# Substitutions in a nanobody against a Marininema halotolerans DUF3969 protein

The starting design is a 122-residue nanobody that sits against helices of its target, a DUF3969 family protein from Marininema halotolerans.

Target: MKIEVNKKVEMEQLSLVICIGLLQAFKEGALTLEEIEQYFFSPYTAKKLEQIGLDKKITDIVWMGCELEDIASLIPGELNNEISSLINVSLKEIDKIKNKQLPDKLLR

Starting nanobody: EVQLQASGGGFVQPGGSLRLSCAASGATGRVISPGWFRQAPGKEREFVSAIYSLLGERHYYADSVKGRFTISRDNSKNTVYLQMNSLRAEDTATYYCAWRLYSPGDQEYRYWGQGTQVTVSS

In silico complex, binder last:
Amino acid sequence: MKIEVNKKVEMEQLSLVICIGLLQAFKEGALTLEEIEQYFFSPYTAKKLEQIGLDKKITDIVWMGCELEDIASLIPGELNNEISSLINVSLKEIDKIKNKQLPDKLLR
Amino acid sequence: EVQLQASGGGFVQPGGSLRLSCAASGATGRVISPGWFRQAPGKEREFVSAIYSLLGERHYYADSVKGRFTISRDNSKNTVYLQMNSLRAEDTATYYCAWRLYSPGDQEYRYWGQGTQVTVSS
């Protein structure tokens, strides 16, 4: 399966949707922390998105997701609150970049 | 290279106060989560407090110190503080500041300052 996104606004929307989906799956126990890190929440992904020139608020969400491991180990009682906060911030960022133009199809 | 210098420890009576500071030098533009840990003789190092700064600055505390300790930072000085009030004998420990960041090779590092001793006489 190959996904292609060429417009910056669509890259930002898709990145946020991926963050929300992974965070919700982790919160519900459907994916492990290691799995969401392998998929998207890593320095590799954050640096790639920065190189593309995505908005800093979005790349910061990815960097913050990299910190969930530290929260889980040191202050586990706050983990669910931090996951929910990241989901909420990601939803707010989608609202800020929402426009009326339909995105292109993703699969190629 | 990041270097951390912790200071402000000392001897204090129960109910007293101390303010610890941790100055950082050589910091980069990476994600940084400054925090405080402590280790009493014969015990494992334990989490005390941290600042989580990417989503509007969040302050975290271990349950044993909530309401008594306050973490803060001064970005203009690259310094993090721990205000310790209502100190108890069980707060006696070596206090360390710690800083988490990622290197250019995506290796995770936790940098530790030298500890500062806090002694609360019972």
């Amino acid at each position: 399966m190959k996904i292609e996104v060429n417009k910056k606004v669509e890259m930002e929307q898709l990145s946020l949707v991926i963050c929300i989906g992974l965070l919700q799956a982790f919160k519900e126990g459907a994916l492990t922390l290691e799995e969401i890190e392998q998929y998207f929440f890593s320095p590799y992904t954050a640096k790639k998105l920065e190189q593309i020139g995505l908005d800093k608020k979005i790349t910061d969400i990815v960097w913050m997701g990299c910190e969930l491991e530290d929260i889980a180990s040191l202050i586990p009682g706050e983990l669910n609150n931090e996951i929910s906060s990241l989901i909420n911030v990601s939803l707010k960022e989608i609202d800020k970049i929402k426009n009326k133009q339909l995105p292109d199809k993703l699969l190629r | 290279e990041v270097q951390l210098q912790a200071s402000g420890g000392g001897f204090v009576q129960p109910g007293g106060s101390l303010r610890l500071s941790c100055a950082a030098s050589g910091a980069t533009g990476r994600v940084i989560s400054p925090g405080w840990f402590r280790q009493a003789p014969g015990k494992e190092r334990e989490f005390v407090s941290a600042i989580y700064s990417l989503l509007g600055e969040r302050h975290y505390y271990a349950d044993s110190v909530k309401g008594r300790f306050t973490i803060s930072r001064d970005n203009s000085k690259n310094t993090v503080y721990l205000q310790m009030n209502s100190l108890r004998a069980e707060d006696t420990a070596t206090y360390y500041c710690a800083w988490r960041l990622y290197s250019p090779g995506d290796q995770e590092y936790r940098y530790w300052g030298q500890g500062t001793q806090v002694t609360v006489s019972s």

Numbering is sequential along each chain, with no antibody scheme. The nanobody's CDR2 covers target W63 and M64 and reaches E82, its CDR3 forms salt bridges with target K47 and D70, and its framework rests on target L74 and I75.

All structures and binding effects here are computed, not measured. Each round makes substitutions in the reference, the best nanobody so far.

## Round 1: R100K+Q107T+Y109W

Q: What do these CDR3 substitutions do?

A: The variant outperforms the start in silico and becomes the reference. R100 paired with target D70, whereas K100 bridges both E67 and D70. T107 gains packing on target P43 and W63. The pose also shifts, so no single substitution can take credit.

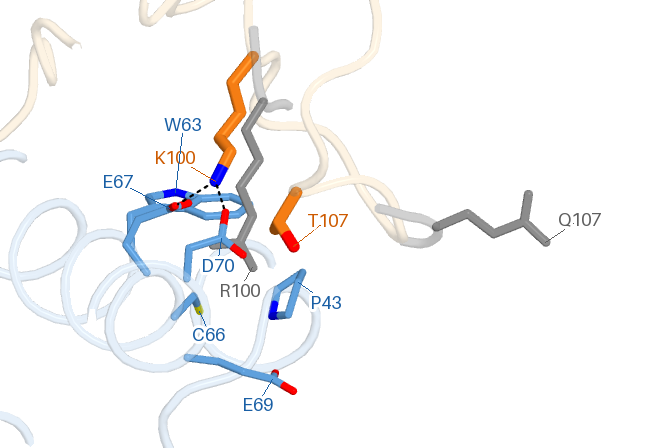
R100K+Q107T near target W63, E67 and D70, with old side chains gray, new ones orange and target residues blue. In every panel, a dashed line is a polar contact in that particular model; the text counts only contacts that most of the models share.

## Round 2: L55T+S103T

Q: How do threonines in CDR2 and CDR3 fare?

A: Predicted binding is reduced, and the reference stays. No reliable pose emerges. L55 lay against target D60, I61 and M64, while S103 only grazed the target, so losing leucine's nonpolar surface is a plausible cause.

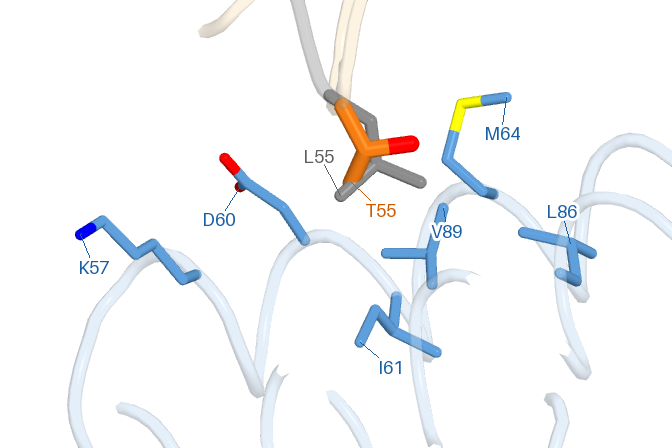
L55T near target D60, I61 and M64.

## Round 3: L54Y+R58D+K100R+T107S

Q: What comes of changing CDR2 and CDR3 together?

A: The variant is far inferior by the score and is dropped. Its placement is uncertain. R58D may bring a repelling charge toward target E82, arginine's former partner, and tyrosine may crowd L54's site on target W63 and M64.

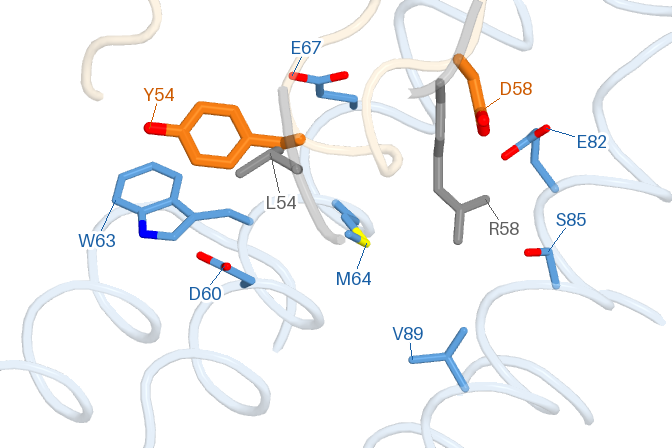
L54Y+R58D near target W63, M64 and E82.

## Round 4: Y52L+L54F+R58Y+P104T

Q: What if CDR2's aromatic rings are rearranged and CDR3 loses a proline?

A: This is predicted to be severely damaging, so the reference holds. Y52's ring lay on target M64 and E67, L54 on W63 and M64, and P104 on K47. Without a dependable new pose, blame cannot be assigned.

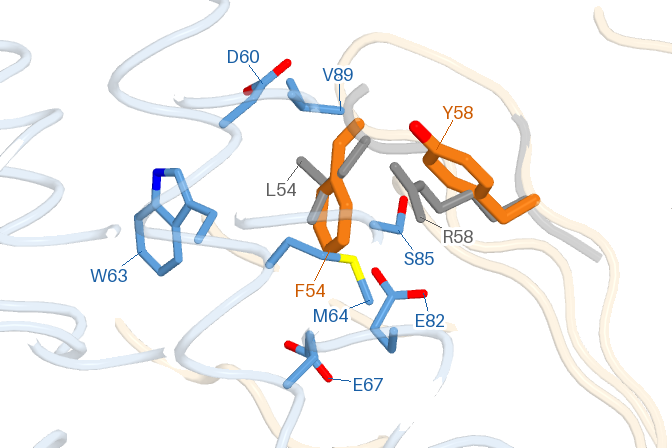
L54F+R58Y near target W63, M64 and E82, with the variant laid onto the earlier pose.

## Round 5: L55Q+Y102W

Q: How do a CDR2 amide and a larger CDR3 ring fare?

A: The pair underperforms badly in silico and is discarded. Again the pose is unresolved. Glutamine may be too polar for target I61 and M64, or tryptophan may fit poorly where Y102 met target W63 and E67.

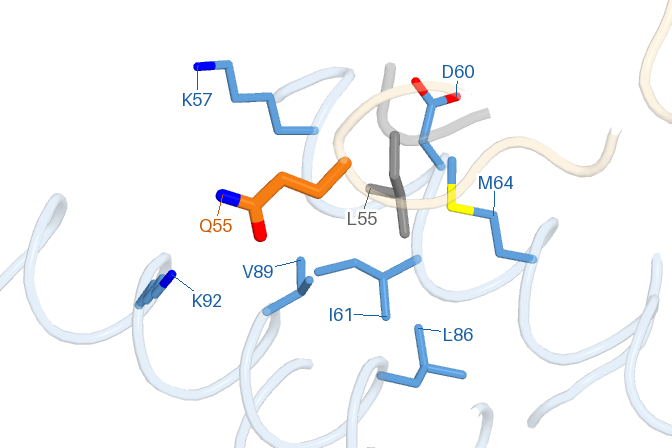
L55Q near target D60, I61 and M64.

## Round 6: P104T

Q: What does this CDR3 substitution do alone?

A: Predicted binding is improved, giving a new reference. P104 touched target K47, while T104 has no lasting contact. Elsewhere, binder Y52 gains a hydrogen bond to target D70 and packing on I71. Removing proline's constraint may let the interface resettle.

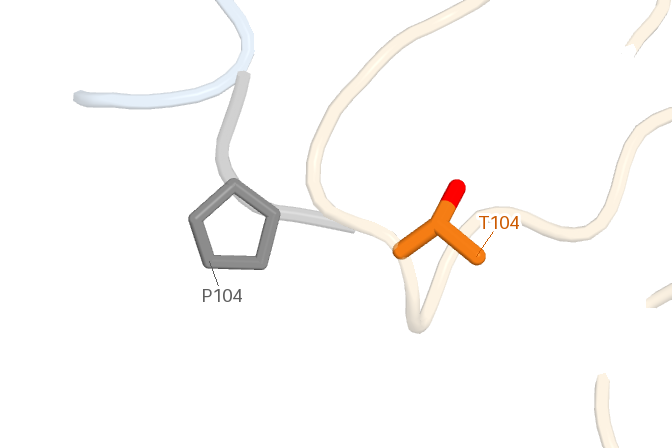
P104T, with the old binder laid onto the new pose and no target residue close enough to draw.

## Round 7: P34M+L54P+G105P+D106T

Q: What follows from changing all three loops?

A: The set is predicted to be advantageous and is carried forward. P54 keeps leucine's packing on target W63 and M64, while the other new residues make no stable contact. Binder R30 gains a salt bridge with target E50, though it also nears the like-charged K56. The prolines may help by stiffening their loops.

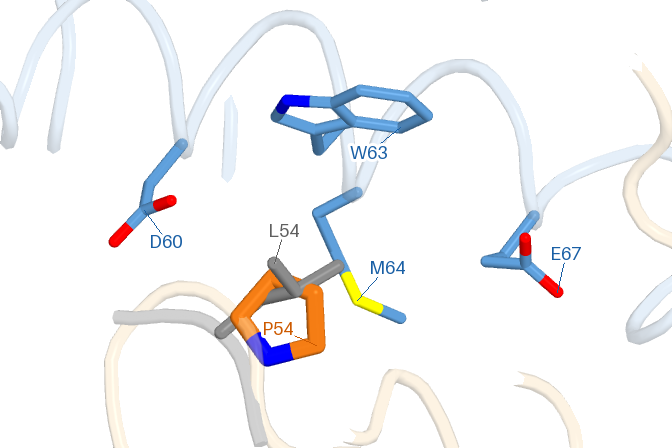
L54P near target W63 and M64.

## Round 8: I32N+R58L

Q: What if CDR1 gains a polar residue and CDR2 a nonpolar one?

A: The variant is inferior by the score and is set aside. N32 loses isoleucine's packing on target W63 and E67. L58 touches target M64 but gives up arginine's bonds to E82 and S85. Either change could be responsible.

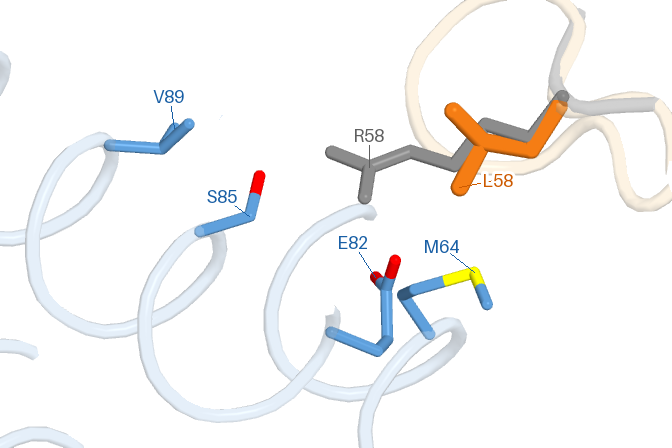
R58L near target M64, E82 and S85.

## Round 9: Y52F+Y102I

Q: What happens when these two tyrosines are replaced?

A: Predicted binding is reduced, and the reference stands. I102 still meets target W63. F52 lies on target E67 and D70 but lacks the hydroxyl that bonded to D70, a likely part of the cost.

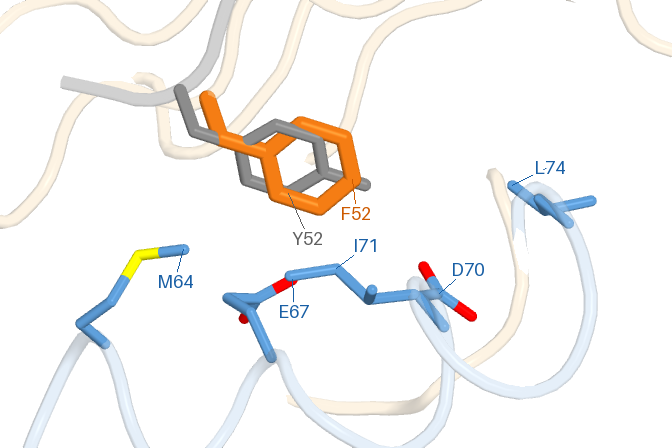
Y52F near target M64, E67 and D70.

## Round 10: I32L+S53T

Q: How do conservative swaps in CDR1 and CDR2 fare?

A: They outperform the reference in silico, and the variant replaces it. L32 only brushes target E67, and position 53 has no regular contact before or after. The benefit may be indirect, since binder L55 gains a backbone hydrogen bond to target D60.

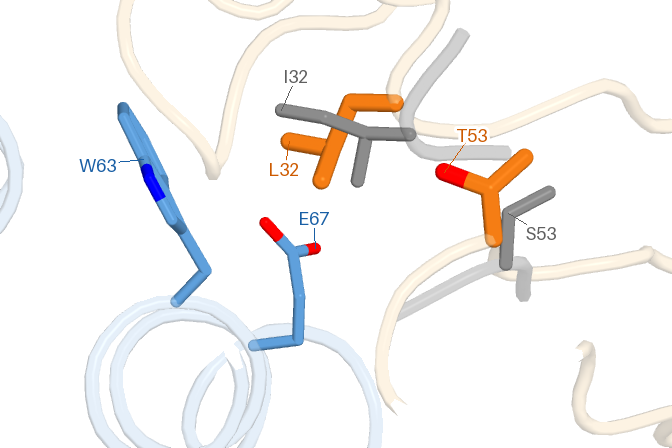
I32L+S53T near target W63 and E67.

## Round 11: L55N+Y102G+S103P+W109F

Q: What comes of one CDR2 and three CDR3 substitutions?

A: They are predicted to be highly damaging and are not kept. N55 leaves target K57, D60 and I61 for L86 and E82. G102 loses target W63, and F109 cannot form tryptophan's hydrogen bond to target D70. P103's new packing on target K47 and W63 apparently cannot compensate.

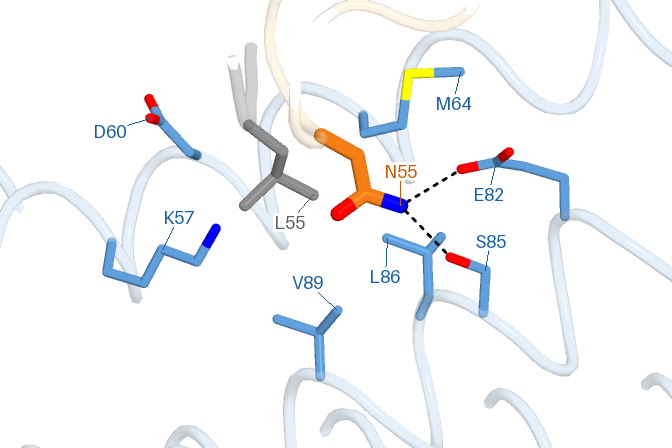
L55N near target D60, M64, E82 and L86.

## Round 12: Y52R+P54Y+L55D+Y102K

Q: What do three new charges and a CDR2 tyrosine do?

A: The variant underperforms by a wide margin in silico, so the reference remains. R52 and K102 form salt bridges with target E67 and D60, respectively. However, R52 loses the bond to target D70, Y54 leaves target W63, and D55 barely reaches the target. Charge pairing seems a poor substitute for that fit.

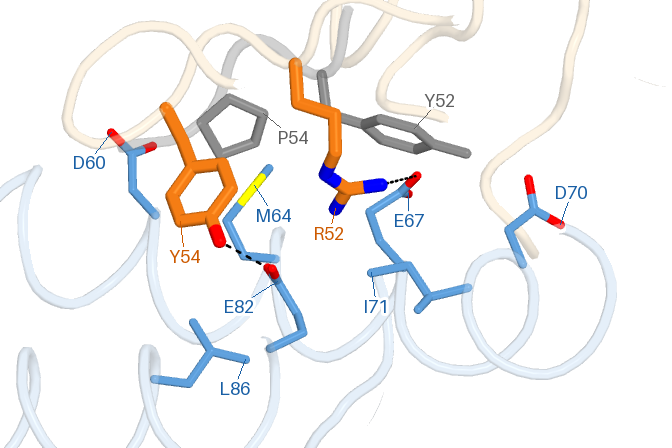
P54Y+Y52R near target M64, E67 and D70.

## Round 13: V31P

Q: What does a proline do here in CDR1?

A: It is predicted to be tolerated, with essentially no change, and is not adopted. Neither valine nor proline holds a target contact, which may explain the indifference.

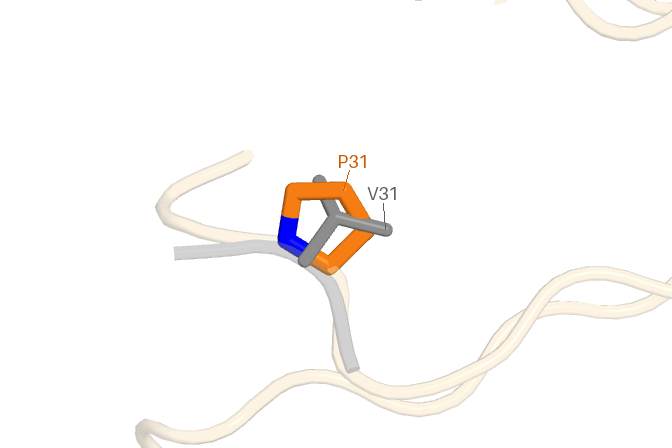
V31P, with no target residue close enough to draw.

## Round 14: L32N+Y102W

Q: How does a CDR1 asparagine combine with a CDR3 tryptophan?

A: The pair is inferior by the score, leaving the reference in place. N32 gains a hydrogen bond to target E67, and W102 still packs on target W63. Binder L55 loses its backbone bond to target D60, which now pairs with binder R30, perhaps an unfavorable exchange.

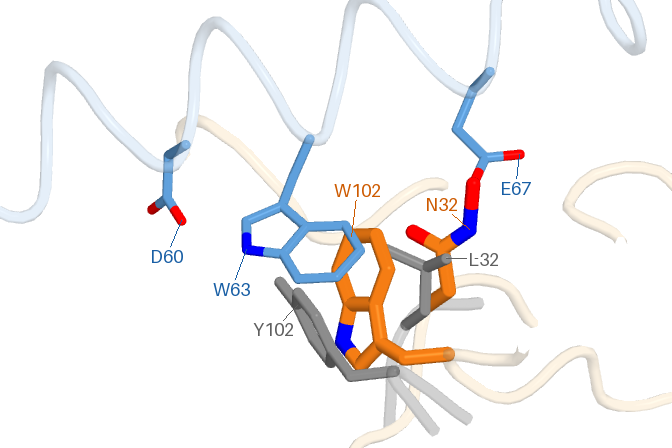
Y102W+L32N near target D60, W63 and E67.

## Round 15: E57D+R58T

Q: What if two neighboring CDR2 side chains are shortened?

A: Predicted binding is improved, and this becomes the reference. Binder position 57 stays out of contact, while T58 merely grazes target E82, surrendering arginine's salt bridge. The contacts do not explain the gain, but they suggest that losing this bridge is not enough to explain earlier results at position 58.

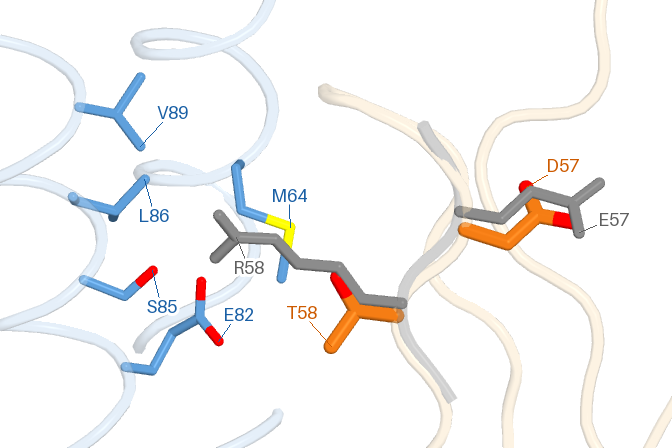
R58T+E57D near target M64, E82 and S85.

## Round 16: P54G

Q: What does glycine do at this CDR2 position?

A: The variant is far inferior by the score and is dropped. P54 packed on target D60, W63 and M64, while G54 only skims D60 and M64. Lost packing and a looser backbone probably outweigh the new CDR3 contacts with target C66 and E69.

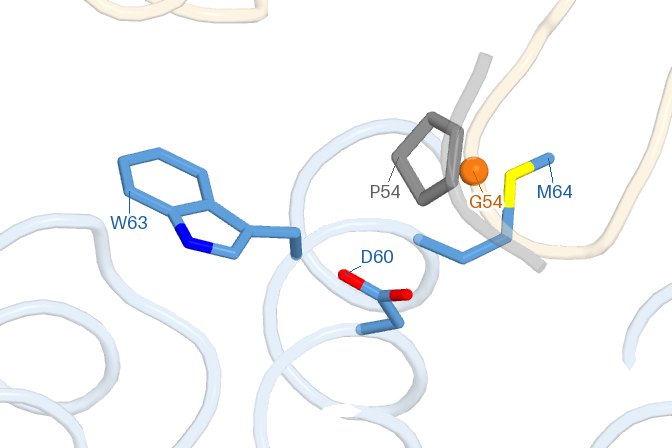
P54G near target D60, W63 and M64.

## The final design and the target's preferences

The best design comes from round 15 and keeps the substitutions of rounds 1, 6, 7 and 10. It far outperforms the start in silico, with a confidently modelled interface.

Final nanobody: EVQLQASGGGFVQPGGSLRLSCAASGATGRVLSMGWFRQAPGKEREFVSAIYTPLGDTHYYADSVKGRFTISRDNSKNTVYLQMNSLRAEDTATYYCAWKLYSTPTTEWRYWGQGTQVTVSS

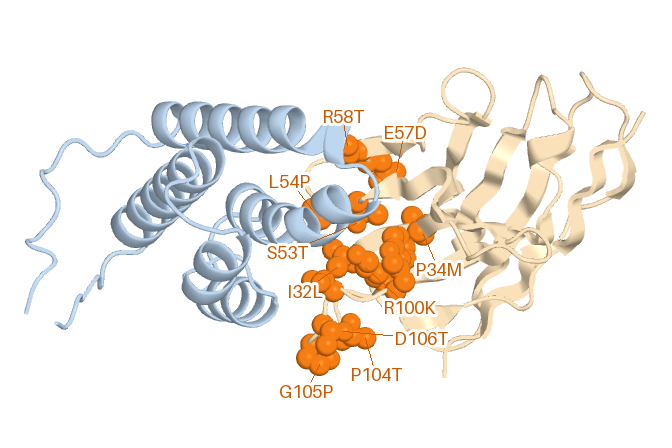
The final complex, with the target pale blue, the binder pale orange and side chains that differ from the start as orange spheres.

The predictions favor nonpolar coverage of target I61, W63 and M64. That means proline or leucine at binder position 54, leucine at 55, leucine or isoleucine at 32, and tyrosine's ring at 102. Binder F37, F47 and Y60 cover the target's I71, L74 and I75 patch, though they are never varied.

At target E67 and D70, the predictions favor a positive charge and hydrogen-bond donors, supplied by binder K100, Y52 and W109. Binder R30 and K66 add salt bridges to target E50 and E78. Threonine suits binder position 104 and, alongside D57, position 58.

The predictions most clearly disfavor glycine at binder position 54. Aromatics there, polar residues at 55, asparagine at 32, and replacements for Y52 or Y102 also look best avoided, although each is tested only alongside other substitutions.